Designing a minibinder for a single-stranded DNA-binding protein

The target is single-stranded DNA-binding protein from Acidithiobacillus: MFSKNNAEVIGFLGNDPEVRYSPSGNGVANLRVATSERRKNKDGDYEDHTEWHAVVVLGKQVEHVAKLRKGAYILVEGRLQTRKWQDKEGADRYTTEIVANRVGFLEKKSATDADNEPASEEEGF

The starting binder has 84 residues: GPPVIYYPGWPKSIKKKIDEFFDIFYEIVFGDDDDGDDDEENRDEAWALFDELMDFLEEAPNASEEEVDRIIDKYLNEIRRLRQ

The predicted pose of the binder on its target:
Amino acid sequence: MFSKNNAEVIGFLGNDPEVRYSPSGNGVANLRVATSERRKNKDGDYEDHTEWHAVVVLGKQVEHVAKLRKGAYILVEGRLQTRKWQDKEGADRYTTEIVANRVGFLEKKSATDADNEPASEEEGF
Amino acid sequence: GPPVIYYPGWPKSIKKKIDEFFDIFYEIVFGDDDDGDDDEENRDEAWALFDELMDFLEEAPNASEEEVDRIIDKYLNEIRRLRQ
Repeated sequence: MFSKNNAEVIGFLGNDPEVRYSPSGNGVANLRVATSERRKNKDGDYEDHTEWHAVVVLGKQVEHVAKLRKGAYILVEGRLQTRKWQDKEGADRYTTEIVANRVGFLEKKSATDADNEPASEEEGF
Repeated sequence: GPPVIYYPGWPKSIKKKIDEFFDIFYEIVFGDDDDGDDDEENRDEAWALFDELMDFLEEAPNASEEEVDRIIDKYLNEIRRLRQ
């Protein structure tokens, strides 16, 4: 039997990555990525609808993403995993995450490429 | 600032234990082997242990080396059991 589990999102970081390192430098990074789509309401006007995605980065790519900050524009490709955990009140909770295989840095500059161009950090893989 | 837990002054033996914990954590969570019936449950438990250990390490500057070593041993032994 064939199956496939692949997820790709392009969106913006909602906060700075939460990163933890071992003493030898192996890392775990947790990201929260927003994607938006335009939806037409019943008045015929378009509104944004935002979905939030939990992303986990392991291994060498952690240093790659650790420099990102809230608002960074990124591509994430990986697989979905759902994990069960208990909150402080003992209730079962479920979190679905993208376990990233690849994180790409995307950047949009202003339409003007003259003196008004903002500086940007382009740290990536 | 850099998002790392700083380990200055701790014995090499303690640092080695933390590295082993991370290695086993990676194996459980990131591994693509499906040899056990409990892979999903083991992954869930590994994340819980990781979160608890990270919470402890953030408070560790207030603890003695003996207490740190004992707590690290606890978490290391627990995650070792998940691999078995």

The site consists of strands and loops. The binder's opening loop and first helix cover target residues from Arg20 to Val28 and around Leu58, while its second helix reaches the target strand from Gln81 to Lys84. Every structure and outcome here comes from computation, not measurement. Each step mutates the template, meaning the best design so far.

Problem: Binder Tyr7 hydrogen-bonds to target Tyr21's backbone, while Lys15, Asp23 and Val29 respectively touch target Pro23, Asn26 (faintly) and Leu58. What does Y7L+K15W+D23T+V29Y do?

Solution: It is predicted to weaken binding greatly. No reliable pose emerges, so no single mutation can be blamed.

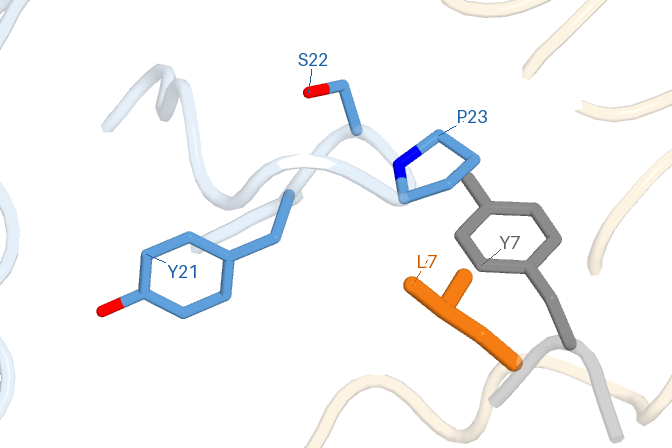
Y7L overlaid on the template's pose near target Tyr21, Ser22 and Pro23, with the old side chain gray, the new orange and the target blue. Each close-up shows one of several predicted models, with close polar atoms joined by dashes; a bond that most other predictions lack is treated as absent in the text.

Problem: Binder Tyr26 lies against target Asn26 and Leu58 and hydrogen-bonds to the Gly27 and Gly59 backbones. Binder Asp44 contacts target Arg83 and Lys84. How does Y26I+D44S fare?

Solution: It is predicted to bind far better and becomes the template. Ile26 still touches target Asn26 and Leu58, Ser44 keeps a hydrogen bond to target Lys84's backbone, and binder Phe22 gains target Arg20. Smaller side chains may seat the helices better, though neither mutation is tested alone.

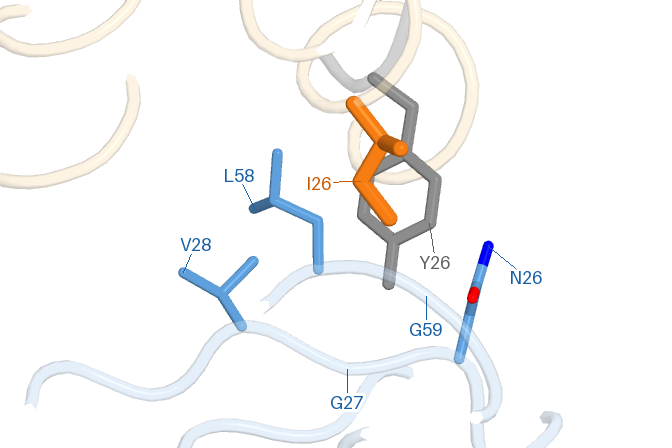
Y26I beside target Asn26, Gly27, Val28, Leu58 and Gly59.

Problem: Binder Val4 now lacks a stable contact, and Arg43 hydrogen-bonds to target Gln81 and the Thr82 backbone. What follows from V4L+R43K?

Solution: The variant ranks far worse. Leu4 only grazes target Tyr21, while Lys43 loses both hydrogen bonds and approaches target Arg79. The lost bonds and repulsion between positive charges may contribute in this setting.

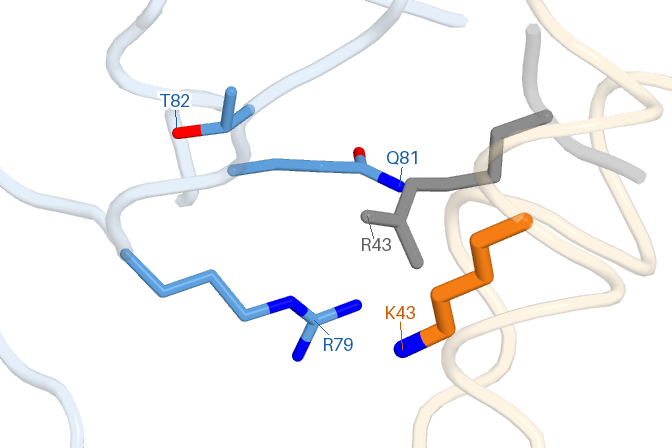
R43K beside target Arg79, Gln81 and Thr82.

Problem: Binder Phe30 rests on target Leu58 and Val99, and Phe50 on target Arg20 and Val28. Binder Arg43 and Ser44 hydrogen-bond to the target's Gln81 strand. What about F30I+R43M+S44L+F50N?

Solution: It is expected to reduce affinity sharply. The pose shifts, those hydrogen bonds vanish, and binder Asn50 and Tyr7 disengage. New contacts with target Trp85 apparently cannot offset the losses.

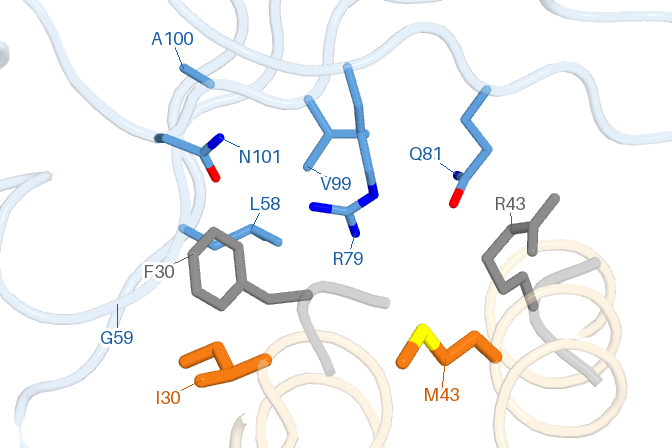
F30I+R43M near target Leu58, Arg79, Gln81 and Val99.

Problem: Binder Phe22 nestles among target Arg20, Tyr21, Ser22 and Val28, and Ser44 bonds to target Lys84's backbone. How does F22Y+S44N compare?

Solution: It is predicted to bind far worse, with no dependable pose. Perhaps the added hydroxyl fits poorly in that enclosed spot, but Asn44 could also be responsible.

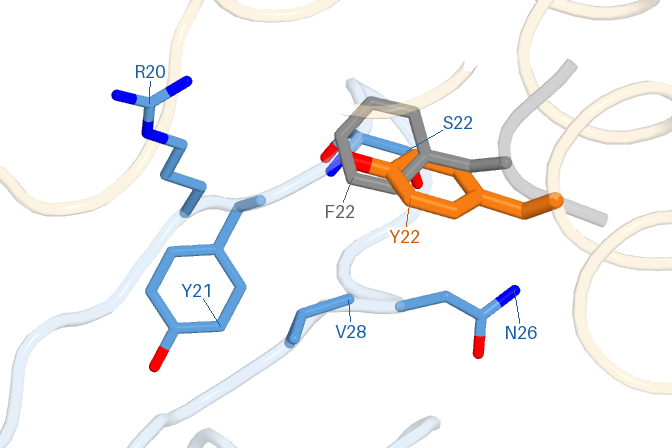
F22Y among target Arg20, Tyr21, Ser22 and Val28.

Problem: Binder Val29 touches target Leu58, and its backbone bonds to target Gln81. Binder Ser44 holds target Lys84. What does V29I+S44Q bring?

Solution: It ranks far worse. Yet Ile29 adds target Val99 and Arg79, and Gln44 bonds to the backbones of target Thr82 and Lys84. The contacts do not explain this result.

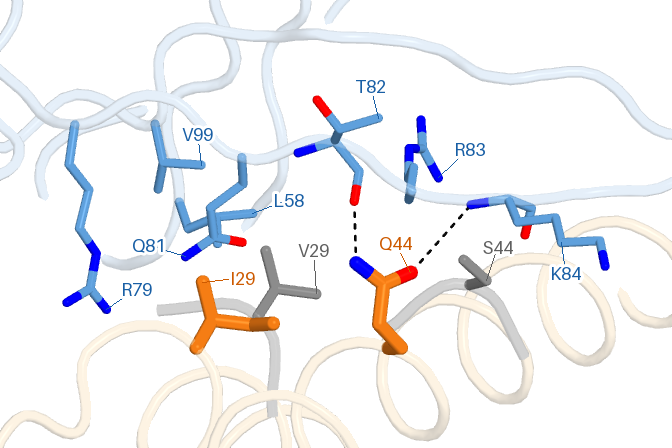
V29I+S44Q near target Leu58, Arg79, Thr82, Lys84 and Val99.

Problem: Binder Tyr7 lies along target Tyr21 to Pro23, and Phe30 covers target Leu58 and Val99. What happens with Y7D+F30L?

Solution: Predicted binding is about the same, and the template stays. Asp7 disengages, and Leu30 trades target Val99 for a backbone hydrogen bond to target Arg79. That bond, and binder Ile5 reaching target Tyr21, may compensate.

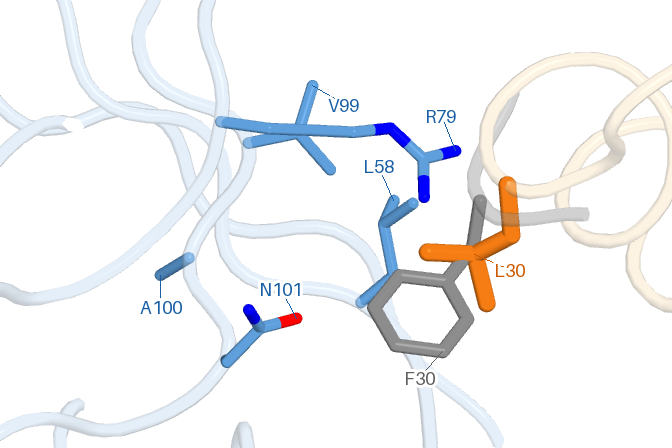
F30L near target Leu58, Arg79 and Val99.

Problem: Binder Asp19 hydrogen-bonds to target Ser22 and Ser24, Glu40 brushes target Thr82, and Arg43 bonds to target Gln81 and Thr82. Where does D19N+F30L+E40S+R43Y rank?

Solution: It ranks about level and is not kept. Asn19 preserves the hydrogen bonds, probably because it matches aspartate in size and shape. Tyr43 spreads along the strand and bonds to target Glu97, perhaps replacing what arginine supplies.

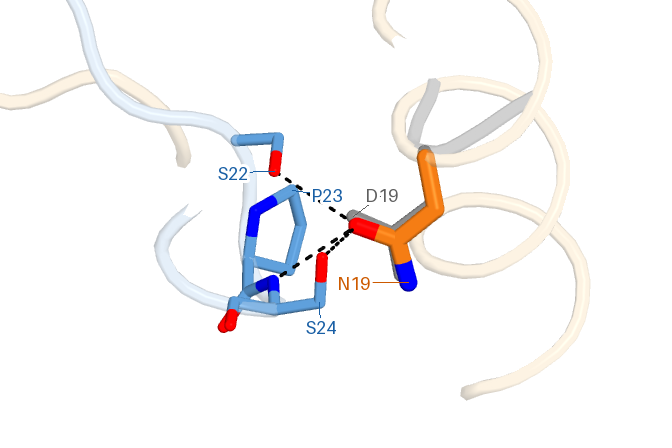
D19N beside target Ser22, Pro23 and Ser24.

Problem: Binder Asp19 and Phe22 grip the stretch around target Ser22, while Glu40 and Asp51 skim target Thr82 and Arg83. What comes of D19E+F22M+E40D+D51L?

Solution: It is predicted to weaken binding severely, and its placement is uncertain. Glutamate may be too long for the target's serines, and methionine lacks a flat ring, but the effects cannot be separated.

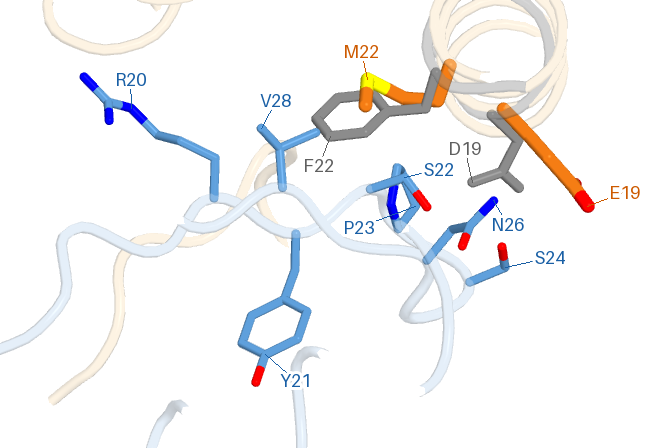
D19E+F22M overlaid on the template's pose near target Arg20 to Ser24 and Val28.

Problem: Binder Pro2 grazes target Pro17, and Gly31's backbone bonds to target Arg79. What is the effect of P2G+G31A?

Solution: Expected affinity hardly moves, so the template stands. Gly2 stays marginal, and Ala31 keeps the bond, which needs no particular side chain.

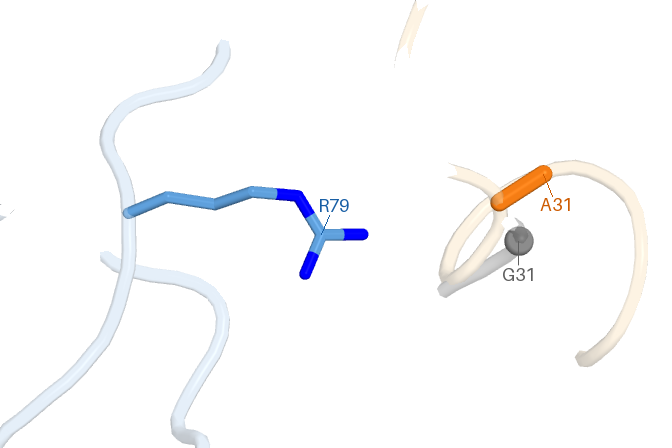
G31A beside target Arg79.

Problem: Binder Asp19 bonds to target Ser22 and Ser24, and Glu40 lightly touches target Thr82. How does D19F+E40Q turn out?

Solution: It is predicted to bind far worse and cannot be placed reliably. A phenyl ring cannot make aspartate's hydrogen bonds, making D19F the likelier cause.

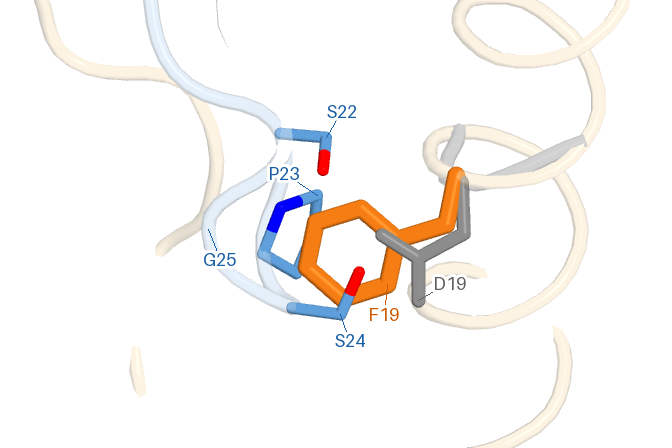
D19F overlaid on the template's pose near target Ser22 to Gly25.

Problem: Binder Tyr7 contacts target Tyr21 to Pro23, and Met54 leans on target Arg20. What does Y7L+M54R do?

Solution: It ranks far worse. Leu7 disengages, and target Arg20 touches binder Arg54 but loses binder Phe22. Since losing Tyr7 is tolerated in Y7D+F30L, suspicion falls on the new positive charge beside target Arg20.

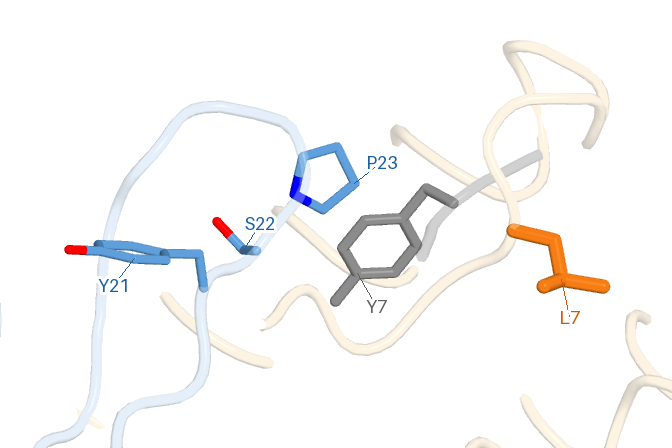
Y7L beside target Tyr21, Ser22 and Pro23.

Problem: Binder Phe30 meets target Leu58 and Val99, and Arg43 bonds to target Gln81 and Thr82. Binder Glu59 and Glu65 make no lasting contact. What about F30Q+R43K+E59N+E65P?

Solution: Predicted binding is essentially unchanged, and the template remains. Gln30 retains target Leu58, Lys43 touches target Gln81, and the other two stay unengaged. Neither Phe30's ring nor Arg43's hydrogen bonds appear indispensable.

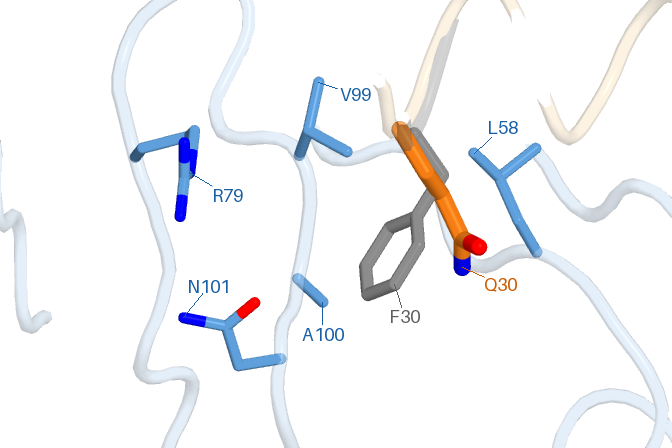
F30Q near target Leu58, Arg79 and Val99.

Problem: Binder Asp19 holds target Ser22 and Ser24, and Phe50 covers target Arg20 and Val28. What follows from D19W+F50K?

Solution: It is expected to reduce affinity greatly, and no trustworthy pose results. Tryptophan may crowd the target's serines, while lysine would put positive charge near target Arg20.

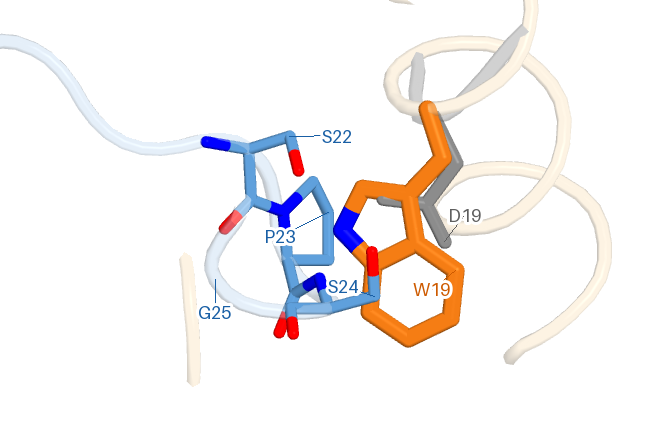
D19W overlaid on the template's pose near target Ser22 to Gly25.

Problem: Binder Val4 has no stable partner, Lys15 touches target Pro23, Glu40 brushes target Thr82, and Arg43 bonds to target Gln81 and Thr82. How does V4L+K15L+E40F+R43K fare?

Solution: It is predicted to strengthen binding and becomes the template. Phe40 lies across target Thr82, Arg83, Lys84 and Tyr94. Leu4 touches target Glu18 and Arg20 and pairs backbones with target Val19, as binder Gly1 does with target Ala66. Leu15 and Lys43 keep target Pro23 and Gln81, respectively. Because V4L+R43K alone ranks far worse, K15L, E40F or both make the difference, plausibly through the surface the new ring buries.

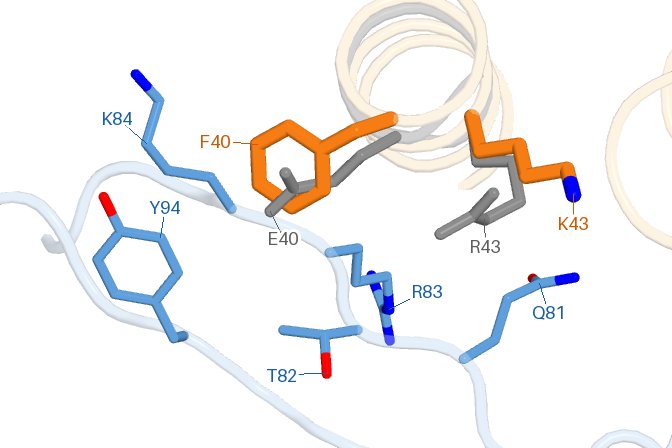
E40F+R43K beside target Gln81 to Lys84 and Tyr94.

Problem: Binder Gly36 has no regular contact, and Asp51 now forms a salt bridge with target Arg83. What does G36D+D51N change?

Solution: It ranks about the same and is not adopted. Asp36 stays unengaged and Asn51 only skims target Arg83. The bridge may matter little, or rearranged contacts in the binder's opening loop may compensate.

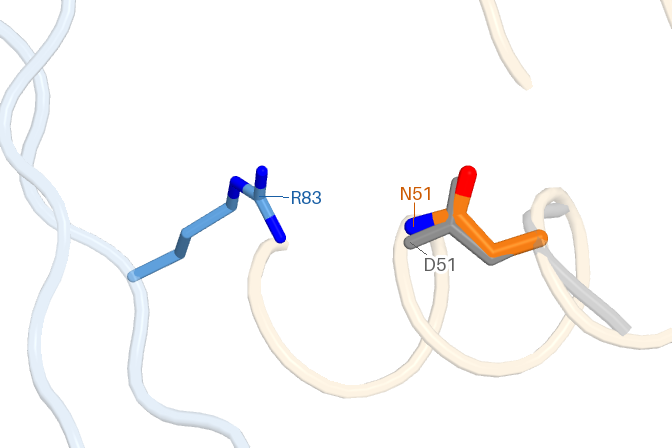
D51N beside target Arg83.

Problem: Binder Asp32 grazes target Arg79, and binder Asn62 has no stable partner. Where does D32K+N62D land?

Solution: Expected affinity is about equal, and the template stays. Neither new residue engages the target, which probably explains why the charge changes matter so little.

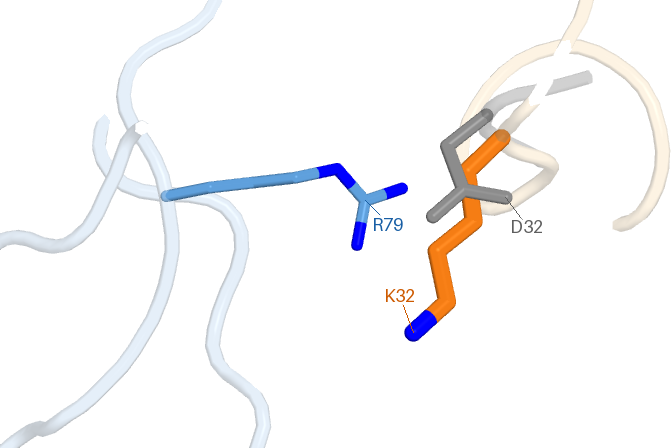
D32K near target Arg79.

The best design carries V4L+K15L+Y26I+E40F+R43K+D44S and is predicted to bind far better than the start, with a confidently modelled interface: GPPLIYYPGWPKSILKKIDEFFDIFIEIVFGDDDDGDDDFENKSEAWALFDELMDFLEEAPNASEEEVDRIIDKYLNEIRRLRQ

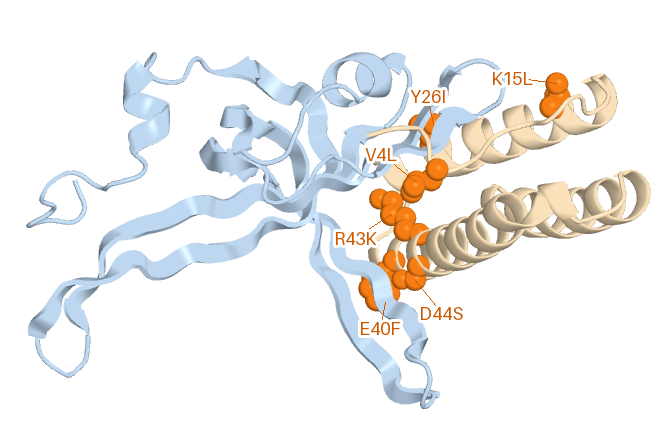
The final complex, with the target pale blue, the binder pale orange and side chains that differ from the start as orange spheres.

What, then, does this target want? The predictions favor a short hydrogen-bonding side chain, aspartate or asparagine, at binder position 19, facing target Ser22 and Ser24. They favor keeping binder Phe22 and Phe50 over target Arg20 and Val28, with compact hydrophobic Ile26 and Val29 against target Leu58. Along the target's Gln81 strand, they favor a small serine at binder position 44 and an aromatic ring at 40, the latter in company with leucines at 4 and 15. Binder Trp47 on target Val56 and Arg83, and Glu58's salt bridge to target Arg20, are in the final interface but are never varied.

Binder positions 7, 30, 43 and 51 tolerate some changes, depending on the accompanying mutations. The predictions disfavor designs with longer or bulkier residues at 19 or 44, replacements for Phe22, Val29 or Phe50, or positive charge beside target Arg20. All these preferences are inferred from mutations made in combination.